# Editing a minibinder against a glutamyl-tRNA amidotransferase

An arginine flanked by glutamates marked the binding site on this Bacteroidota glutamyl-tRNA amidotransferase, a mostly helical surface that also presented leucines, a tyrosine and an aspartate. The target sequence may represent a single domain of the protein. All structures and outcomes described here were computed, and none was tested experimentally.

Target sequence: MSLKDKINEDIKKAMLSKDKVSLEALRAIKSALLLAETDKNATEIDPLMEIKILQKLVKQRVESAEIYKNQNRKDLYETEILQIQVIEKYLPEKMDDNQLKEFLINIIKQENATSIKDMGKVMAIASKELSGKADGKRISDILKQILGN

Starting binder sequence: DEEFFDEEIEADVKAMVKEEARRVAPRRGLPPDKFVARLRFDIENKKLEVGMFHGDTSEPFRPSKRFRKYLKKFLPNVEVEFVQ

Predicted complex (target, then binder):
Amino acid sequence: MSLKDKINEDIKKAMLSKDKVSLEALRAIKSALLLAETDKNATEIDPLMEIKILQKLVKQRVESAEIYKNQNRKDLYETEILQIQVIEKYLPEKMDDNQLKEFLINIIKQENATSIKDMGKVMAIASKELSGKADGKRISDILKQILGN
Amino acid sequence: DEEFFDEEIEADVKAMVKEEARRVAPRRGLPPDKFVARLRFDIENKKLEVGMFHGDTSEPFRPSKRFRKYLKKFLPNVEVEFVQ
């Protein structure tokens, strides 16, 4: 399912639930996608471009939030923070250390890994399956914790 | 035809104008909430008037040349006019 399709579904949901803050953020995403399609003649917006679009929308709201904070406009500041949270749901989720540890334990179990000697085997599988969700240093560090102790 | 001005297209255009205001306002030292966008849809004549103003002074803001080009390309069968 494309990002555009998911955004259109979530716009409909926000309209039905009368969630104005989410609706504004979602329509901002849709408008940015539509403008990018118009600029590139609407043939391709790849996942990397989608991430850049979403990150730019977040950056703009971080900048506005700082302005509102400096002006003591707490209500507007909080609205910007809520919209950032909505937009971030569509950015790739990074695994936290607990999620990563659980995932790595499952690989270790599947491969019958028992010691640091098996680390290369587990690293190869984890790096392939977790591309973009955890960097290799984090994976290595957690594997050392599990297998080395 | 009437689909050019249905509620979904209006919402898309409103969002596009609002995001342009959010981009422009900080460069003018203005918080985004002080931007007022006014859209007048003339379905019968296939026209759209777009005005962007300072909420306190009613001083007009002109959207970027790039944005004006893309909005017209998004609505190719509509006469788009940017009001000052």

The 84-residue binder met the target with its first helix, a loop and its second helix. Each mutant was made from the best design so far, called the baseline, and compared with it.

## 1. Positions 15 and 31

This mutant combined A to K at position 15 with P to F at position 31. Binder A15, in the first helix, had rested against target R27, and P31, in the loop, against target Y68. With both edits, affinity was predicted to decrease, and neither was kept.

K15 formed a salt bridge with target E24 but came near the like-charged target R61, while F31 lay against target I67 and Q71. Charge repulsion or loss of the rigid proline may have been responsible, but the pairing left this unresolved.

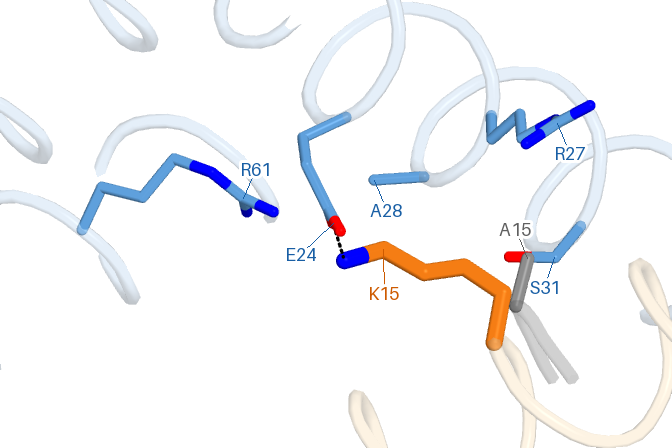
A to K at binder position 15 beside target E24, R27 and R61, with the old side chain gray, the new one orange and target residues blue. Throughout, dashed lines are the polar contacts of just the one model drawn; the description keeps to bonds found in a majority of the models.

## 2. Position 73

The edit was K to D at position 73, in the second helix, where the lysine had touched target T38 and hydrogen-bonded to its backbone. Judged against the baseline, it conferred diminished predicted binding and was discarded.

D73 made no stable contact with the target. Aspartate was probably too short to reach T38, and its charge was poorly suited to the neighbourhood of target D39.

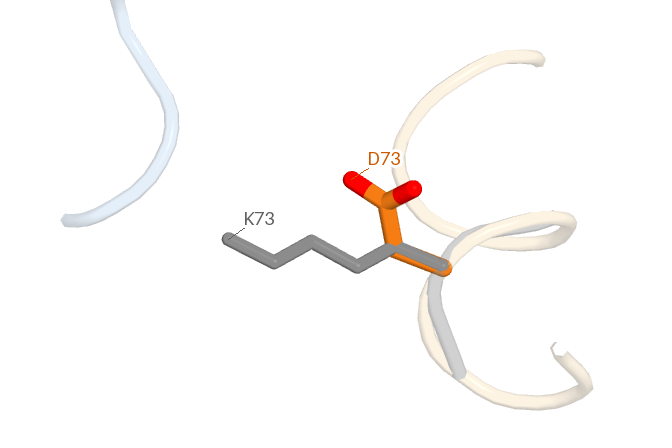
K to D at binder position 73, with the old binder superposed on the new pose and no target residue near enough to draw.

## 3. Position 69

The edit was K to R at position 69, a second-helix residue with no persistent target contact. In the modelled complex it was roughly affinity-neutral, and the baseline was retained.

R69 also stayed clear of the target, so exchanging one positive side chain for another probably mattered little here.

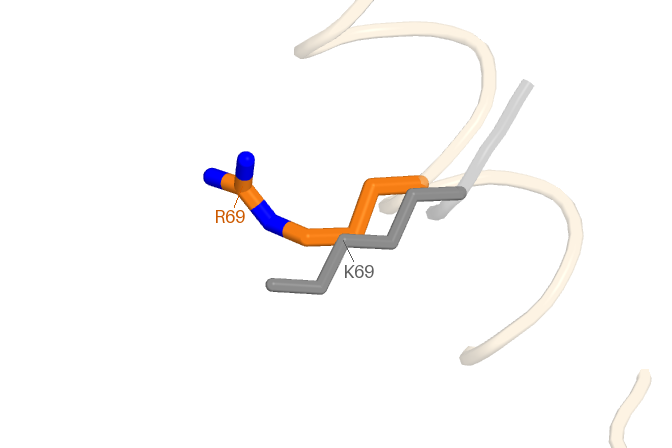
K to R at binder position 69, with no target residue near enough to draw.

## 4. Position 19

The edit was E to R at position 19, in the first helix. The glutamate had lain against target A28 and formed a salt bridge with target R61. With arginine, affinity was predicted to fall sharply, and the edit was dropped.

The mutant could not be placed reliably on the target, so its contacts were unknown. The likely cause was a larger, positive side chain facing R61, turning attraction into repulsion.

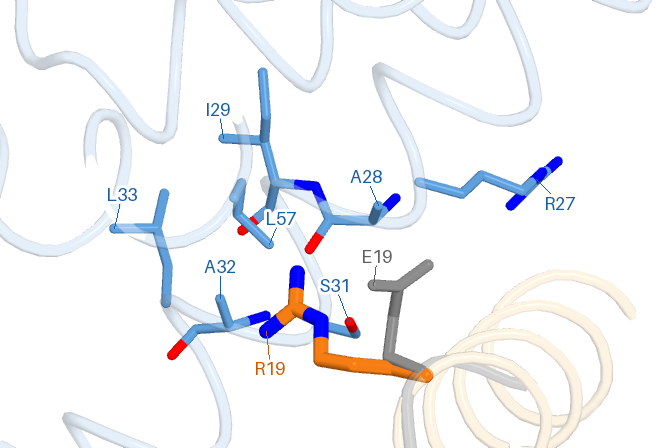
E to R at binder position 19, superposed on the earlier design's pose, with target residues including A28, S31 and L57.

## 5. Positions 8 and 33

This mutant paired E to Y at position 8 with D to F at position 33. In the first helix, E8 had formed a salt bridge with target K30. In the loop, D33 had paired with target R73, touched target L76 and made a backbone hydrogen bond to target Y68. Relative to the baseline, the edits weakened predicted binding and were discarded.

Y8 only grazed target M15, and F33 only grazed target R73 and L76. The rings apparently gave up salt bridges for little packing in return, although their separate costs were unknown.

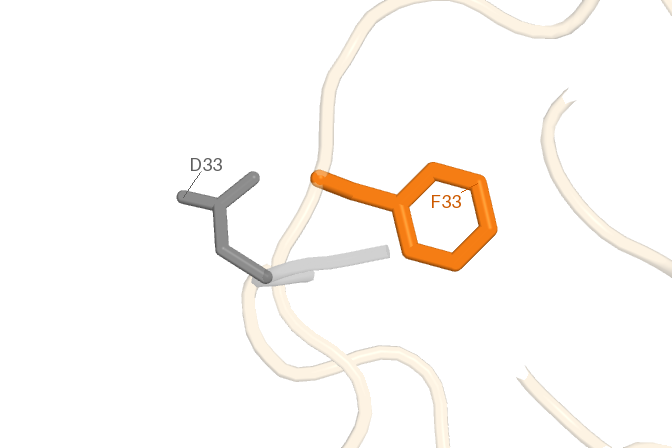
D to F at binder position 33, with the old binder superposed on the new pose and no target residue near enough to draw.

## 6. Position 19

The edit was E to D at position 19, shortening the side chain that had contacted target A28 and R61. In the modelled complex it was affinity-reducing, and glutamate stayed.

D19 kept the salt bridge with R61 but no longer touched A28, and binder M16 lost contact with target L34. Negative charge alone therefore seemed insufficient: the extra methylene of glutamate probably allowed pairing and packing at once.

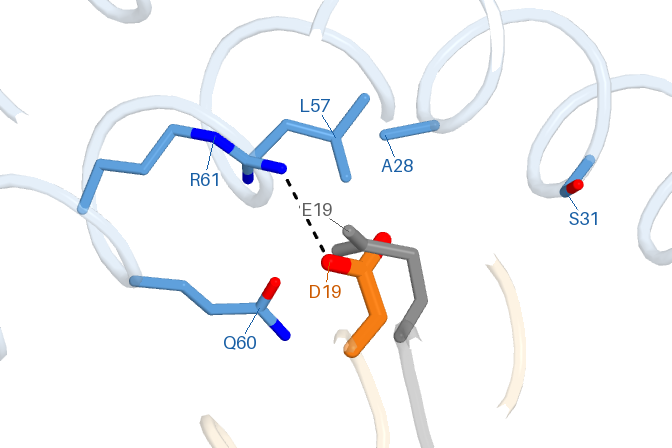
E to D at binder position 19, with target A28, L57, Q60 and R61.

## 7. Position 70

The edit was Y to R at position 70, in the second helix, where the tyrosine had leaned on target D39 and hydrogen-bonded to it. With arginine, affinity was predicted to increase, and this mutant became the baseline.

R70 formed a salt bridge with D39, lay against target L35 and hydrogen-bonded to that leucine's backbone. Binder F67 also gained contact with L35. Arginine probably suited this spot because its aliphatic stem could cover the leucine while its charged tip met the aspartate.

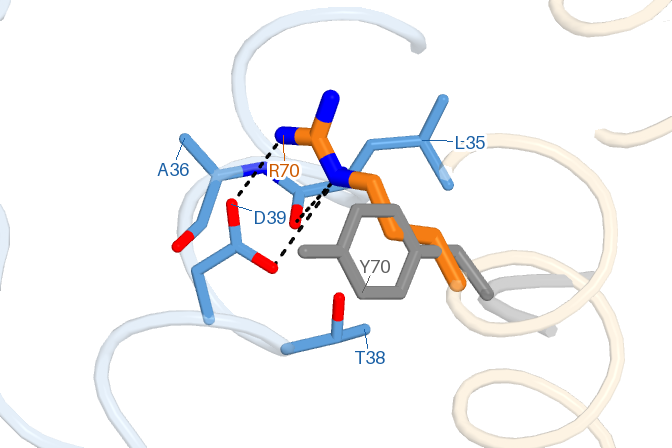
Y to R at binder position 70, with target L35, T38 and D39.

## 8. Positions 19 and 73

This mutant joined E to D at position 19 with K to R at position 73. Binder E19 had engaged target A28 and R61, and K73 had engaged target T38. Against the baseline, the pair conferred poorer predicted binding, and neither edit was adopted.

Binder R73 made a salt bridge with target D39, but D19 lost R61 and merely brushed target L57 and Q60. Since aspartate had already been unfavorable alone, it was the likelier cause.

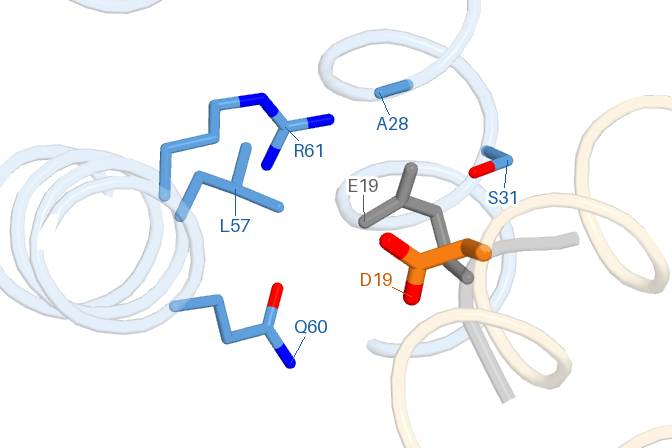
E to D at binder position 19 in the double mutant, with target A28, L57, Q60 and R61.

## 9. Position 16

The edit was M to F at position 16, in the first helix, where methionine had nestled against target S31, L34 and L35. In the modelled complex it was strongly affinity-reducing and was discarded.

F16 touched S31 and L35 but not L34. Farther away, binder P31 and P32 lost their respective contacts with target Y68 and S64, although binder R22 and P26 gained others. The rigid ring may have fitted poorly and shifted the whole binder.

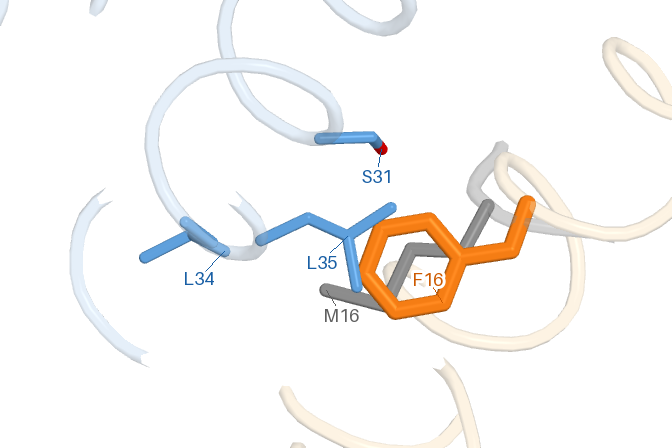
M to F at binder position 16, with target S31, L34 and L35.

## 10. Position 70

The edit was R to E at position 70, reversing the charge of the residue that had engaged target L35 and D39. With glutamate, affinity was expected to decrease, and arginine stayed.

E70 scarcely reached L35. Binder R66 also lost its salt bridge with D39, and binder F67 its contact with L35. An acid facing D39 probably loosened this stretch of the second helix.

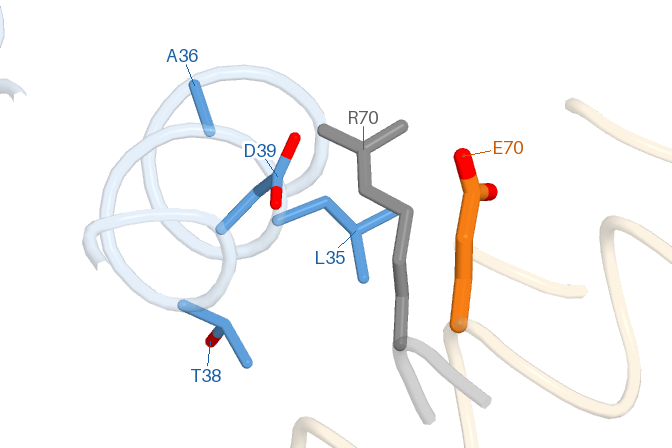
R to E at binder position 70, with target L35, T38 and D39.

## 11. Positions 26 and 73

This mutant combined P to I at position 26 with K to R at position 73. Binder P26, in the first helix, had touched target I67, and K73 had contacted target T38 and its backbone. Judged against the baseline, the pair conferred improved predicted binding, and both edits entered the new baseline.

I26 settled against target Q60, E63 and S64, while binder R73 touched T38 and paired with target D39. Binder R22 gained a hydrogen bond to S64, and R70 lost its bond to the target L35 backbone. Broader packing, the added salt bridge or both could have helped, as neither edit was tried alone.

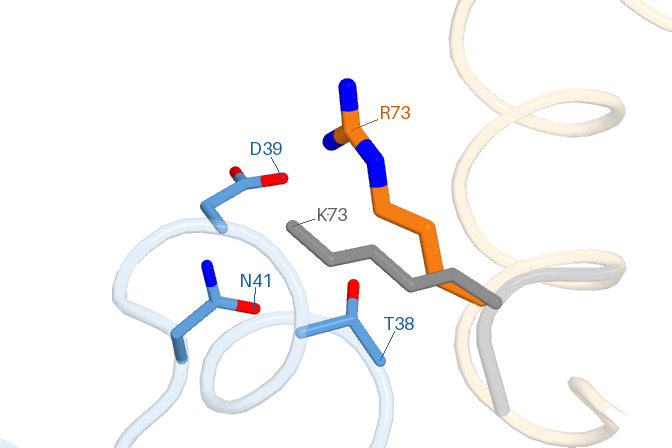
K to R at binder position 73, with target T38, D39 and N41.

## 12. Positions 15 and 70

This mutant paired A to L at position 15 with R to F at position 70. Binder A15 had touched target R27, and R70 had lain on target L35 and paired with D39. In the modelled complex the combination was strongly affinity-reducing and was set aside.

L15 contacted target R27 and A28, and F70 contacted target L34, L35 and T38. However, the salt bridge from position 70 disappeared, as did that between binder R22 and target E24. The added hydrophobic contact apparently did not compensate, though neither edit could be singled out.

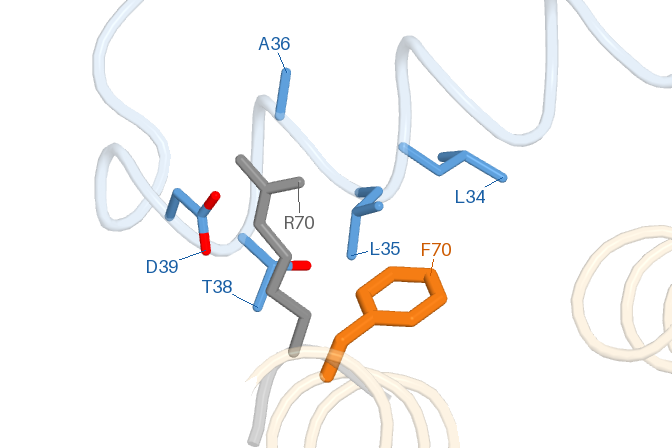
R to F at binder position 70, with target L34, L35, T38 and D39.

## 13. Position 30

The edit was L to P at position 30, a loop residue that had only skimmed target I67. With proline, affinity was predicted to decline, and leucine was retained.

P30 made no lasting target contact, and its neighbour P31 lost target I67 and Y68. Proline restricts the backbone, so it may have bent the loop away from the target.

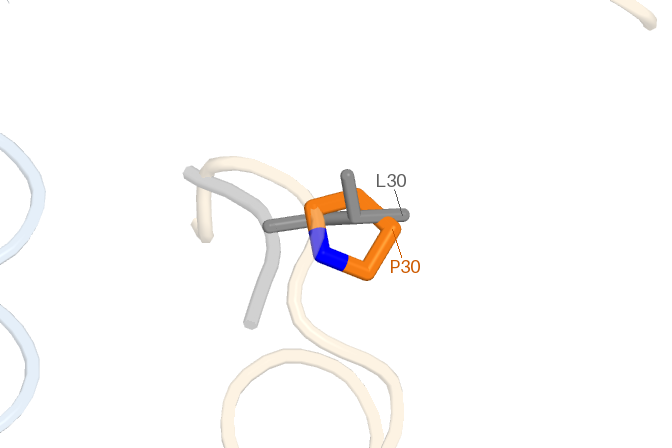
L to P at binder position 30, with no target residue near enough to draw.

## 14. Position 16

The edit was M to S at position 16, trimming the side chain that had met target S31, L34 and L35. Compared with the baseline, it conferred essentially no change in predicted binding and was not adopted.

S16 touched only L35, while binder F74 gained contact with L35 and binder A11 with target R27. Methionine's packing thus seemed dispensable, perhaps because other residues compensated.

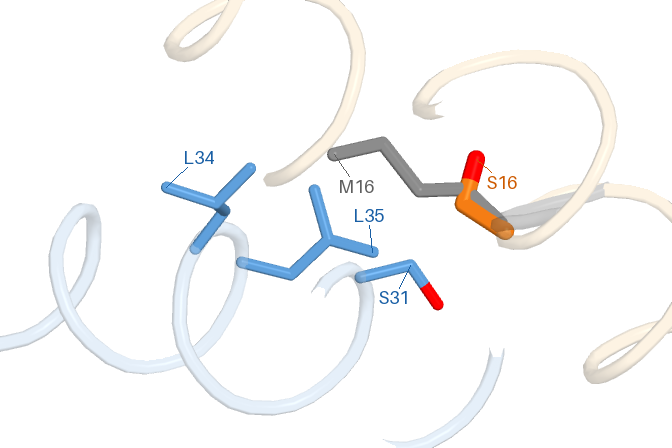
M to S at binder position 16, with target S31, L34 and L35.

## 15. Positions 19 and 26

This mutant joined E to D at position 19 with I to Y at position 26. Binder E19 had contacted target A28 and R61, and I26 had rested on target Q60, E63 and S64. In the modelled complex the pair was affinity-reducing and was dropped.

D19 again made only glancing contact with target L57 and Q60. Y26 touched and hydrogen-bonded to E63 but left Q60 and S64, and binder P31 lost target I67 and Q71. The aspartate could have explained the decline by itself, leaving the effect of tyrosine uncertain.

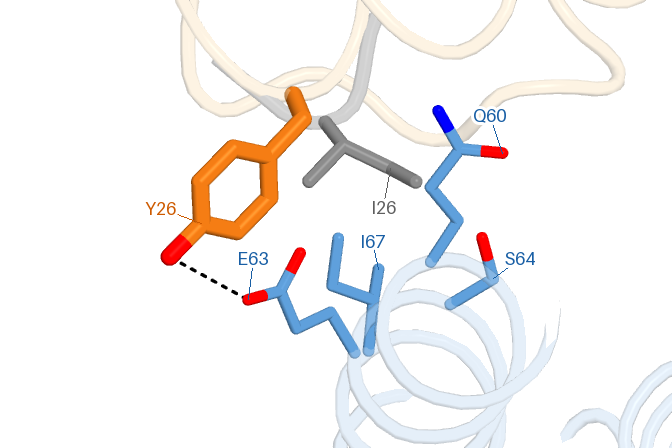
I to Y at binder position 26, with target Q60, E63, S64 and I67.

## 16. Position 16

The edit was M to R at position 16, opposite target S31, L34 and L35, which the methionine had touched. With arginine, affinity was predicted to drop steeply, and methionine stayed.

R16 hardly engaged those residues, and binder D12 lost both target L34 and its salt bridge with target K30. Because serine was tolerated while phenylalanine and arginine were not, excess bulk seemed the common problem, possibly compounded here by charge beside the leucines.

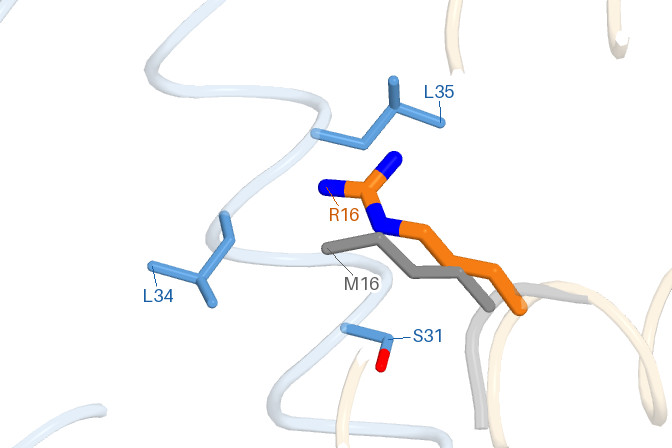
M to R at binder position 16, with target S31, L34 and L35.

## 17. Position 73

The edit was R to Q at position 73, where the binder's arginine had touched target T38 and paired with D39. Against the baseline, it left predicted binding about the same and was not carried forward.

Q73 kept the T38 contact without the salt bridge, suggesting that positive charge was optional here. This also hinted, without proving it, that I26 had supplied much of the gain in mutant 11.

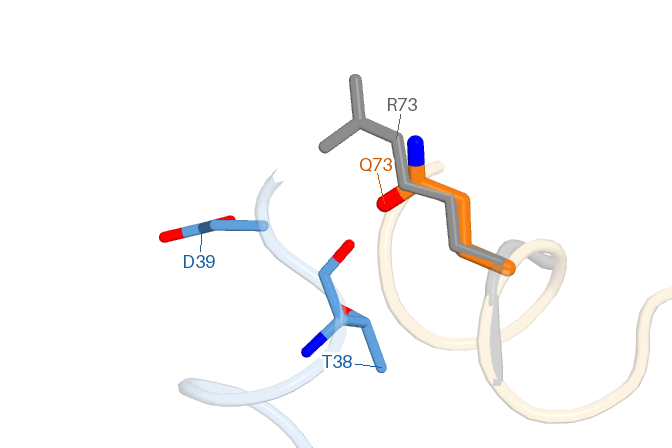
R to Q at binder position 73, with target T38 and D39.

## The final design and what the target wants

The best design was mutant 11, carrying Y to R at position 70, P to I at position 26 and K to R at position 73. Its predicted binding was far better than that of the starting design, and its interface was modelled with confidence.

Final binder sequence: DEEFFDEEIEADVKAMVKEEARRVAIRRGLPPDKFVARLRFDIENKKLEVGMFHGDTSEPFRPSKRFRKRLKRFLPNVEVEFVQ

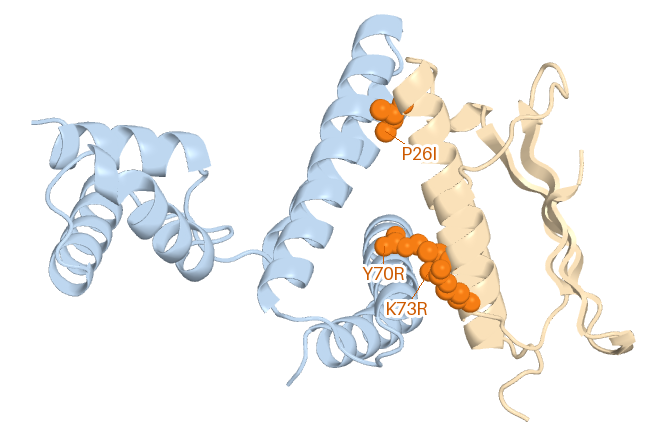
The final complex, with the target pale blue, the binder pale orange and side chains that differ from the start as orange spheres.

In the binder's first helix, the predictions favored glutamate at position 19, long enough to touch target A28 while pairing with target R61. Aspartate and especially arginine fared worse. Position 16 accepted methionine or serine but not the bulkier phenylalanine or arginine. Isoleucine at position 26, against target Q60, E63 and S64, was favored as part of a pair. Salt bridges from binder E8 and D12 to target K30, and from binder K18 and R22 to target E24, also lined this helix, though none was tested alone.

In the second helix, the predictions favored arginine at position 70, spanning target L35 and D39, and a long polar side chain at position 73 that reached target T38, whether positive or neutral. Acids were disfavored at both positions. In the loop, binder P31, P32 and D33 gathered around target Y68, and proline at position 30 was best avoided. Mutants that put larger side chains at position 15, or aromatic rings in place of salt-bridging residues, also fared worse, although those edits were only tried in pairs.